Researcher: The target is a transcriptional regulator from a Desulfurococcaceae archaeon.

Target sequence: MSSLSPLQCEKFTRELMPALRAALAITMVREYGLSVYRTAKLLDIAPAAVSNYLAERRSNKKLVRKLLEDKKYAIYVKEYSMKIIRNEIRVDEVMCFFCKLFYE

Starting binder sequence: MKELIDKMYEIAERIVDEVSEASRRELEIMLRILRIMRRIAEYYKEKYRDDPEIKEELEDLIFAVEHLEKRVEEKMQ

Predicted complex (target, then binder):
């Protein structure tokens, strides 16, 4: 994190973190078959937020699509969705990984 | 070249799907596949060193393959 500029920190918090939560939630529900309620609990967000992500509301649709469809990001979204489901990693550790992947 | 990179990602993605429930023998096979893919990707990275777009795509693939190798190795422990 010490390598990030102030502008990069703002972009990460404002743009990437919400898009990543959306991508993880979509993957958990659509690919791995979790309920909206279970998904919300794993990601520490409201069930309404998960519902909005599935409806493609309140999210940066372009960045979410990139995370789900661009192979170099999608493979990690898939992996870390499963690890969160299995309680093998915390959501904040996943955010750190993607921050490094995007900006380093 | 992009078609080969896409095929290697497809193989890596299947391994991601299967690694959690894989038997020890399946993990050994996965690790062998990943190591072969990494060597192939590294060979082509050098061959295409003067093509920045292809080189970057291969670097991204190598990073993903190495990451997955570590995950498979940890699961075998």
């Amino acid at each position: 994190m010490s390598s990030l500029s102030p502008l990069q920190c703002e972009k990460f918090t404002r743009e990437l973190m919400p898009a990543l939560r959306a991508a993880l939630a979509i993957t958990m529900v659509r690919e791995y078959g979790l309920s909206v309620y279970r998904t919300a609990k794993l990601l520490d967000i409201a069930p309404a937020a998960v519902s909005n992500y599935l409806a493609e509301r309140r999210s940066n649709k372009k960045l979410v699509r990139k995370l789900l469809e661009d192979k170099k990001y999608a493979i990690y979204v898939k992996e870390y969705s499963m690890k969160i489901i299995r309680n093998e990693i915390r959501v904040d550790e996943v955010m750190c990984f993607f921050c490094k992947l995007f900006y380093e | 070249m992009k078609e080969l990179i896409d095929k290697m990602y497809e193989i890596a993605e299947r391994i991601v799907d299967e690694v959690s429930e894989a038997s020890r023998r399946e993990l050994e096979i996965m690790l062998r596949i990943l190591r072969i893919m990494r060597r192939i990707a590294e060979y082509y990275k050098e061959k295409y060193r003067d093509d920045p777009e292809i080189k970057e795509e291969l670097e991204d693939l190598i990073f993903a393959v190495e990451h997955l190798e570590k995950r498979v190795e940890e699961k075998m422990q």

Modeller: All structures and binding changes here are computed predictions, not measurements.

Researcher: What does mutating the binder's Glu13 to Tyr, in helix 1, do?

Modeller: Predicted binding stays about the same. Tyrosine still rests on the target's Ile75 but loses the salt bridge to its Lys71. The binder's Asp6 picks up that bridge, perhaps compensating.

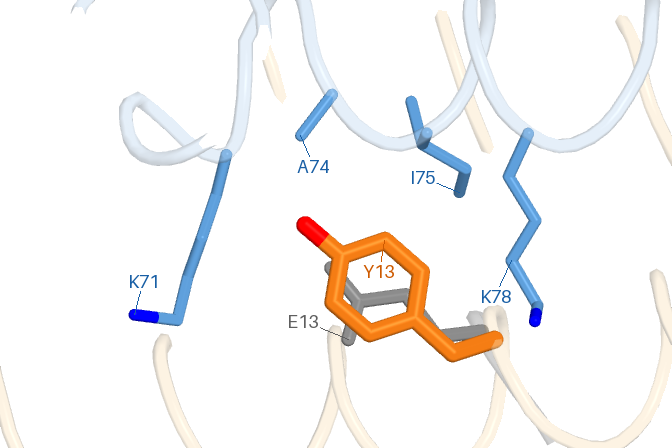
Glu13 to Tyr near target Lys71 and Ile75, with the old side chain gray, the new one orange and target residues blue. These views use one predicted model apiece and draw its polar contacts as dashes; the text follows the consensus of the predictions, so the two can differ.

Researcher: And Phe63 to Tyr, in the binder's helix 3?

Modeller: It makes little predicted difference. Either ring lies against the target's Tyr76, so the added hydroxyl seems to offer nothing.

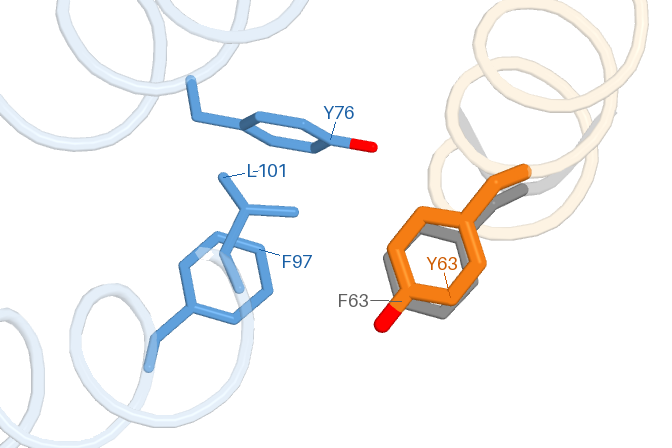
Phe63 to Tyr beside target Tyr76, Phe97 and Leu101.

Researcher: What about Ser20 to Asp, in the binder's loop?

Modeller: The design is an equally good predicted binder. Aspartate adds a salt bridge to the target's Arg86, which serine only touched, but sits near its negative Glu88. Contacts with target Lys71 and Glu79 also lapse, so gains and losses may cancel.

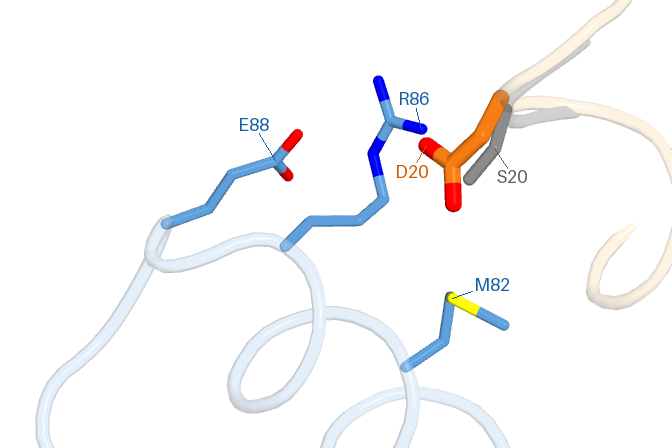
Ser20 to Asp near target Met82, Arg86 and Glu88.

Researcher: Suppose the binder's helix 1 takes Glu13 to Ala and Asp17 to Gln.

Modeller: The pair is predicted to weaken binding, and the binder cannot be placed reliably. These acids formed salt bridges to the target's Lys71 and Lys78, respectively. Losing both charges is a plausible cause, though the mutations cannot be separated.

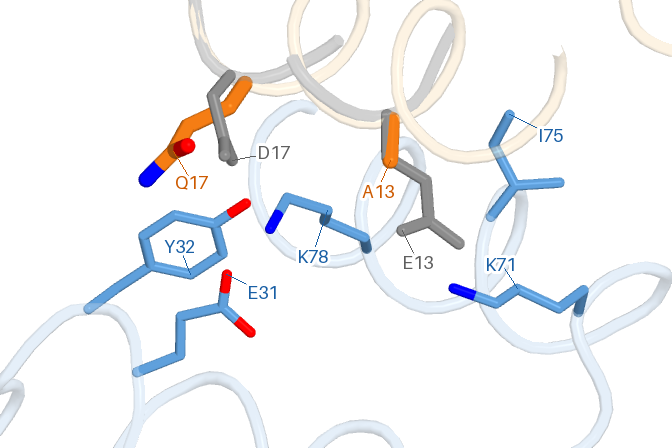
Glu13 to Ala and Asp17 to Gln, overlaid on the earlier pose near target Lys71, Ile75 and Lys78.

Researcher: How about Phe63 to Lys with Ala64 to Leu, in the binder's helix 3?

Modeller: That is a better predicted binder and becomes the best design so far. Leu64 keeps alanine's backbone hydrogen bond to the target's Tyr76 and adds hydrophobic packing against Ile75 and Tyr76. Lys63 only grazes the target. Elsewhere, binder Glu13 pairs with target Lys78, and binder His67 reaches target Phe97. This comparison alone cannot divide the credit.

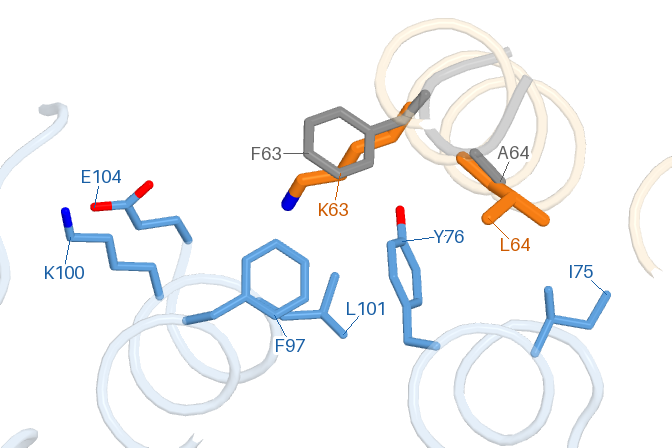
Phe63 to Lys and Ala64 to Leu near target Ile75, Tyr76 and Leu101.

Researcher: On that binder, what do Tyr9 to Leu and Glu13 to Gln do?

Modeller: Predicted binding weakens sharply, with no dependable pose. In helix 1, Tyr9 lay against the target's Lys71, Lys72 and Ile75, while Glu13 paired with its Lys78. Losing the ring, the charge or both could be responsible.

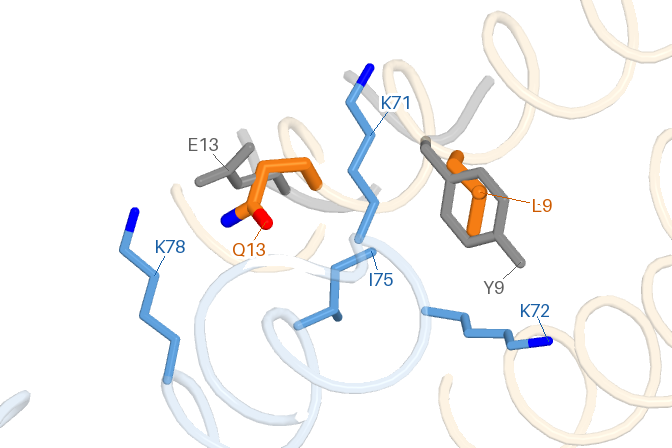
Tyr9 to Leu and Glu13 to Gln near target Lys71, Lys72, Ile75 and Lys78.

Researcher: What if the binder takes Leu64 to Ala, keeping Lys63?

Modeller: It is a poorer predicted binder. Alanine scarcely reaches the target's Ile75 and Tyr76, and the salt bridge to target Lys78 from binder Glu13 disappears. This isolates a contribution from leucine, probably through covering that hydrophobic patch.

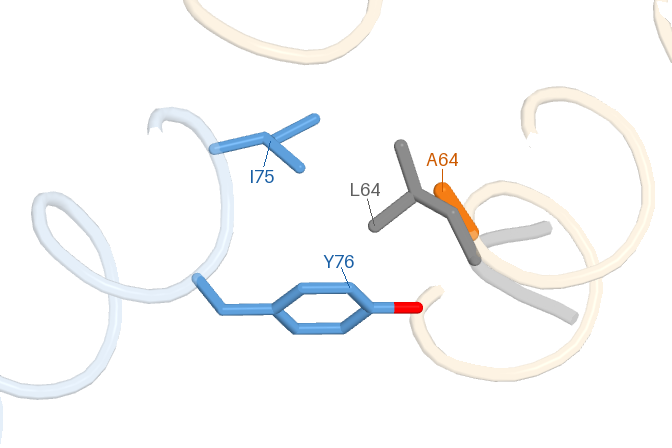
Leu64 to Ala beside target Ile75 and Tyr76.

Researcher: And the binder's Tyr9 to Ile alone?

Modeller: This is predicted to weaken binding greatly, leaving the pose uncertain. A short, branched side chain probably cannot replace the broad ring across the target's Lys71, Lys72 and Ile75.

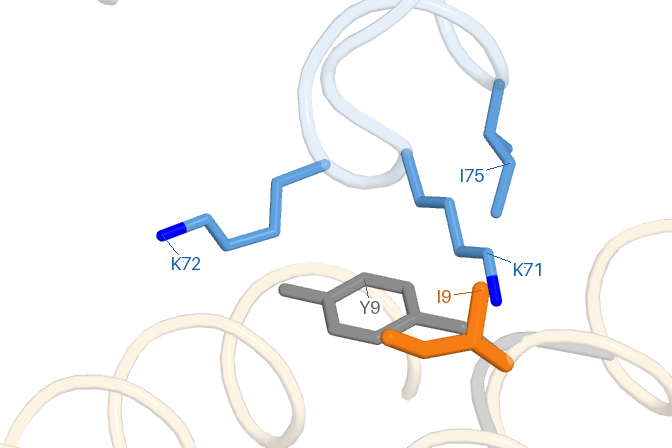
Tyr9 to Ile near target Lys71, Lys72 and Ile75.

Researcher: How does the binder fare with Tyr9 to Arg and Ser20 to Asp?

Modeller: It is a far poorer predicted binder, without a trustworthy pose. Asp20 was tolerated earlier, so suspicion falls on Arg9, which replaces the ring with a positive charge where the target has Lys71 and Lys72.

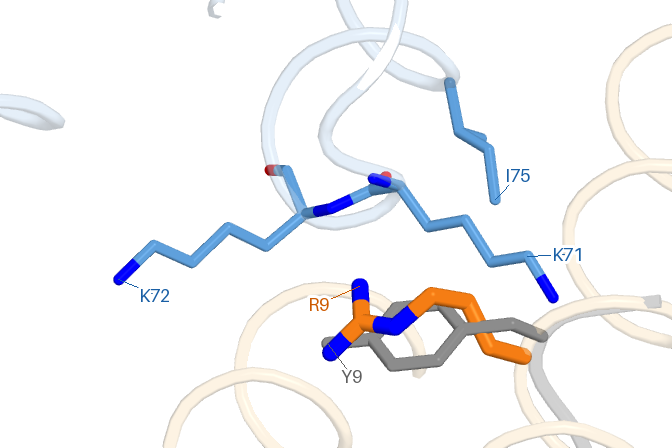
Tyr9 to Arg, overlaid on the earlier pose near target Lys71, Lys72 and Ile75.

Researcher: What about Ala12 to Leu in the binder's helix 1, with His67 to Met in helix 3?

Modeller: Together they are predicted to weaken binding. Leu12, like alanine, only brushes the target's Ile75. Met67 still touches target Tyr76 and Glu79, but loses histidine's hydrogen bond to Glu79 and its packing against Tyr80 and Phe97. The binder's loop also loses contacts with target Arg86. The polar ring may matter, but neither mutation is isolated.

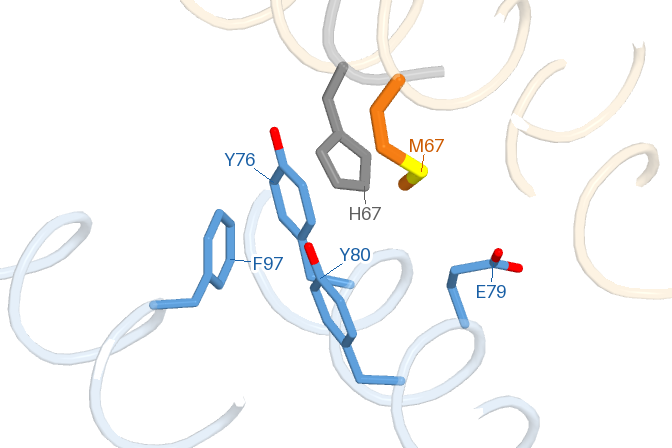
His67 to Met among target Tyr76, Glu79, Tyr80 and Phe97.

Researcher: And Glu56 to Leu, in the binder's helix 3?

Modeller: Predicted binding hardly changes. Glutamate only skimmed the target's Lys72 and leucine makes no lasting contact, so the position seems peripheral.

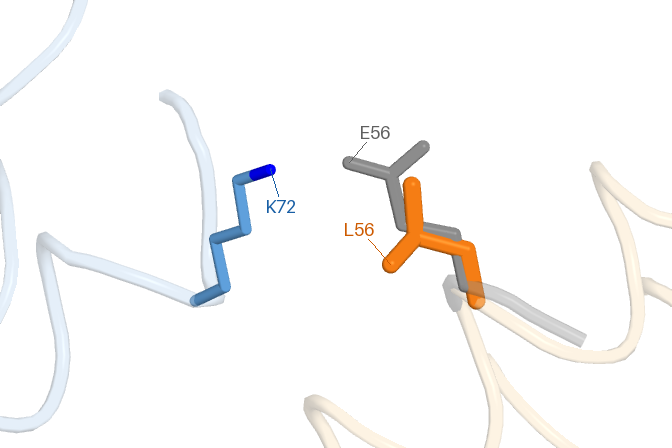
Glu56 to Leu near target Lys72.

Researcher: What does Ser20 to Trp do in the binder's loop?

Modeller: It is predicted to strengthen binding greatly, giving the new best design so far. Serine touched only the target's Arg86. Tryptophan spreads across Glu79, Met82, Lys83 and Arg86, and hydrogen bonds to Glu88. Its large ring likely suits the methionine and the hydrocarbon stems of those charged residues.

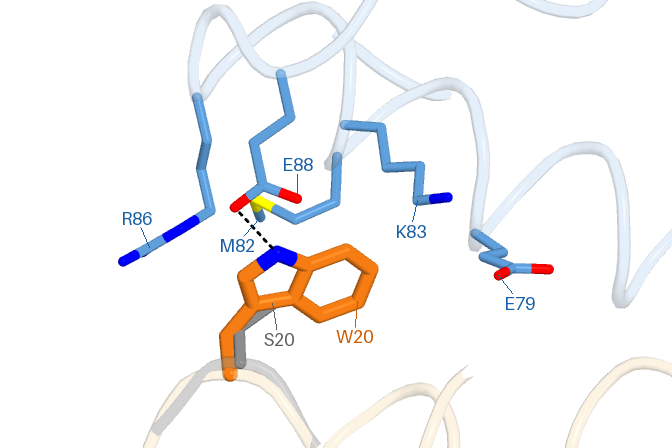
Ser20 to Trp among target Glu79, Met82, Lys83, Arg86 and Glu88.

Researcher: Suppose that binder takes Trp20 to His, with Leu58 to Phe in helix 3.

Modeller: The result is a poorer predicted binder. Histidine keeps the target's Met82 and Arg86 but loses Glu79, Lys83 and Glu88. Neither residue at binder position 58 makes lasting target contact, so the smaller ring is the likelier cause, though an effect within the binder remains possible.

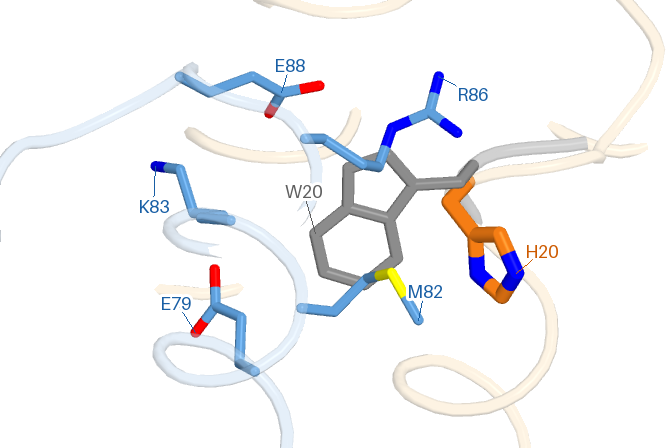
Trp20 to His near target Glu79, Met82, Lys83, Arg86 and Glu88.

Researcher: And Tyr9 to Arg with Val16 to Leu, in the binder's helix 1?

Modeller: Predicted binding is much weaker, and no reliable pose emerges. Val16 sat against the target's Ile75, Lys78 and Glu79. Leucine might crowd them, but losing Tyr9 could explain the result by itself.

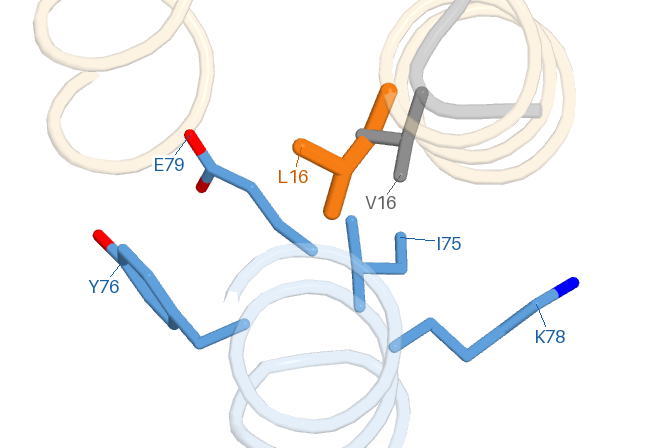
Val16 to Leu, overlaid on the earlier pose near target Ile75, Lys78 and Glu79.

Researcher: What about Arg71 to Thr, in the binder's helix 3?

Modeller: That is predicted to strengthen binding, and it becomes the best design so far. Arginine formed salt bridges with the target's Glu79 and Glu88 but pressed against its positive Lys83. Threonine hydrogen bonds to Glu79, while target Glu88 trades its hydrogen bond with binder Trp20 for a salt bridge with binder Lys75. Relief from repulsion by Lys83 may explain the gain, although Lys75 now nears the target's positive Arg86.

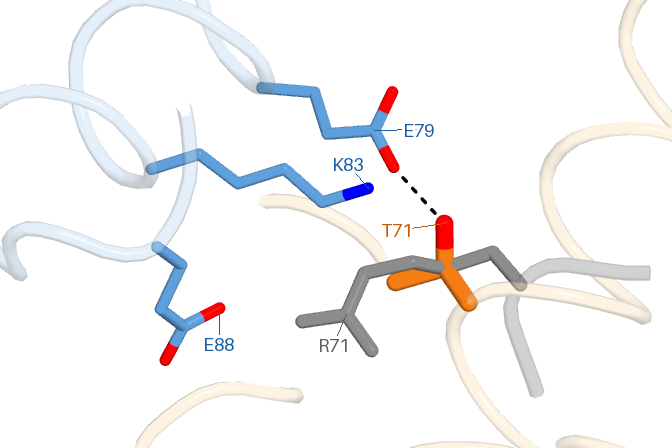
Arg71 to Thr near target Glu79, Lys83 and Glu88.

Researcher: With Trp20 and Thr71 in the binder, what does Leu64 to Ala do?

Modeller: It is again predicted to weaken binding. Alanine keeps its packing and backbone hydrogen bond with the target's Tyr76 but loses Ile75, and binder Glu13 loses its bridge to target Lys78. Leucine's reach still seems useful.

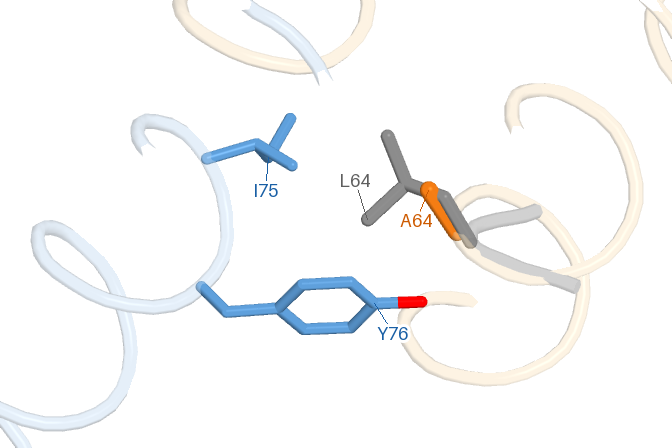
Leu64 to Ala next to target Ile75 and Tyr76.

Researcher: And the binder's Tyr9 to Arg by itself?

Modeller: It makes a much poorer predicted binder. Arginine touches the target's Lys71 and hydrogen bonds to its backbone, but loses Ile75. Since uncharged isoleucine also fared badly, the missing ring is a likelier common cause than charge.

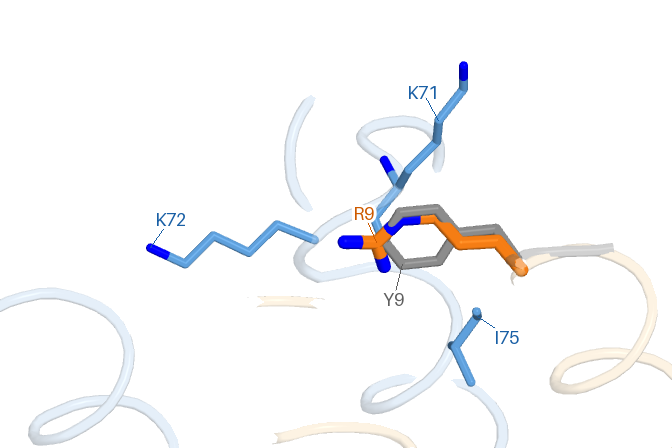
Tyr9 to Arg beside target Lys71, Lys72 and Ile75.

Researcher: How about Asp6 to Glu, in the binder's helix 1?

Modeller: Predicted binding is essentially unchanged. Neither acid holds a lasting contact with the target, so the extra length appears irrelevant.

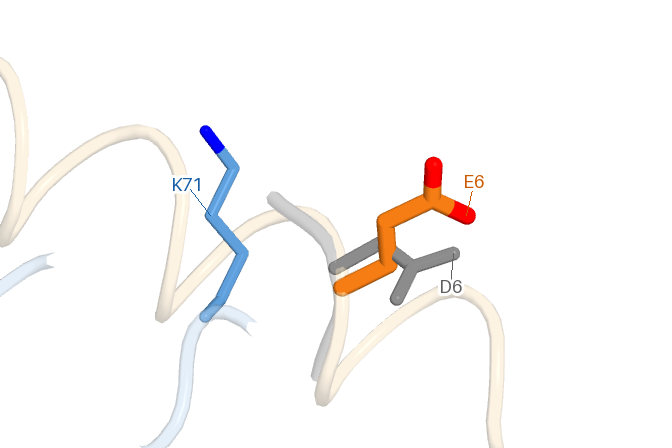
Asp6 to Glu near target Lys71.

Researcher: And the binder's Leu64 to Phe?

Modeller: This is predicted to weaken binding severely. Phenylalanine keeps leucine's contacts with the target's Ile75 and Tyr76 and adds Glu79, but binder Val16 loses Ile75. The bulkier ring may displace its neighbours, though the contacts do not fully explain so large a drop.

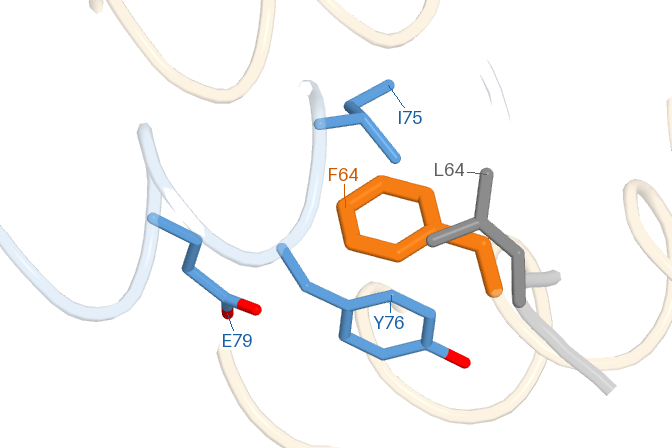
Leu64 to Phe among target Ile75, Tyr76 and Glu79.

Researcher: Which design is best overall?

Modeller: The one carrying Ser20 to Trp, Phe63 to Lys, Ala64 to Leu and Arg71 to Thr. It is a far better predicted binder than the start, with a confidently modelled interface.

Its sequence is: MKELIDKMYEIAERIVDEVWEASRRELEIMLRILRIMRRIAEYYKEKYRDDPEIKEELEDLIKLVEHLEKTVEEKMQ

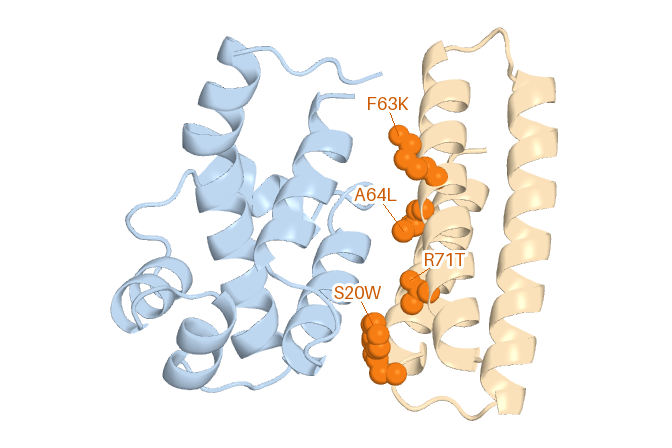
The final complex, with the target pale blue, the binder pale orange and side chains that differ from the start as orange spheres.

Researcher: What does this target want from a binder?

Modeller: The predictions favor well-fitted packing along the target helix from Ile75 to Arg86. On the binder, that means tyrosine at 9 against target Lys71 and Ile75, leucine at 64 against Ile75 and Tyr76, and a large tryptophan ring at 20 across Glu79, Met82, Lys83 and Arg86. At binder position 71, small, polar threonine is favored over arginine, which sits close to the target's Lys83.

With less certainty, they favor keeping binder Val16 against target Ile75, the acids at 13 and 17 facing target Lys78, and His67 hydrogen bonding to target Glu79. Binder Asp60 pairs with target Lys72, but was never varied. The mutations at binder positions 6 and 56 matter little, and Lys63 has no demonstrated benefit of its own.

The predictions argue against replacing the binder's Tyr9, shrinking its Trp20, or changing its Leu64 to something as small as alanine or as bulky as phenylalanine.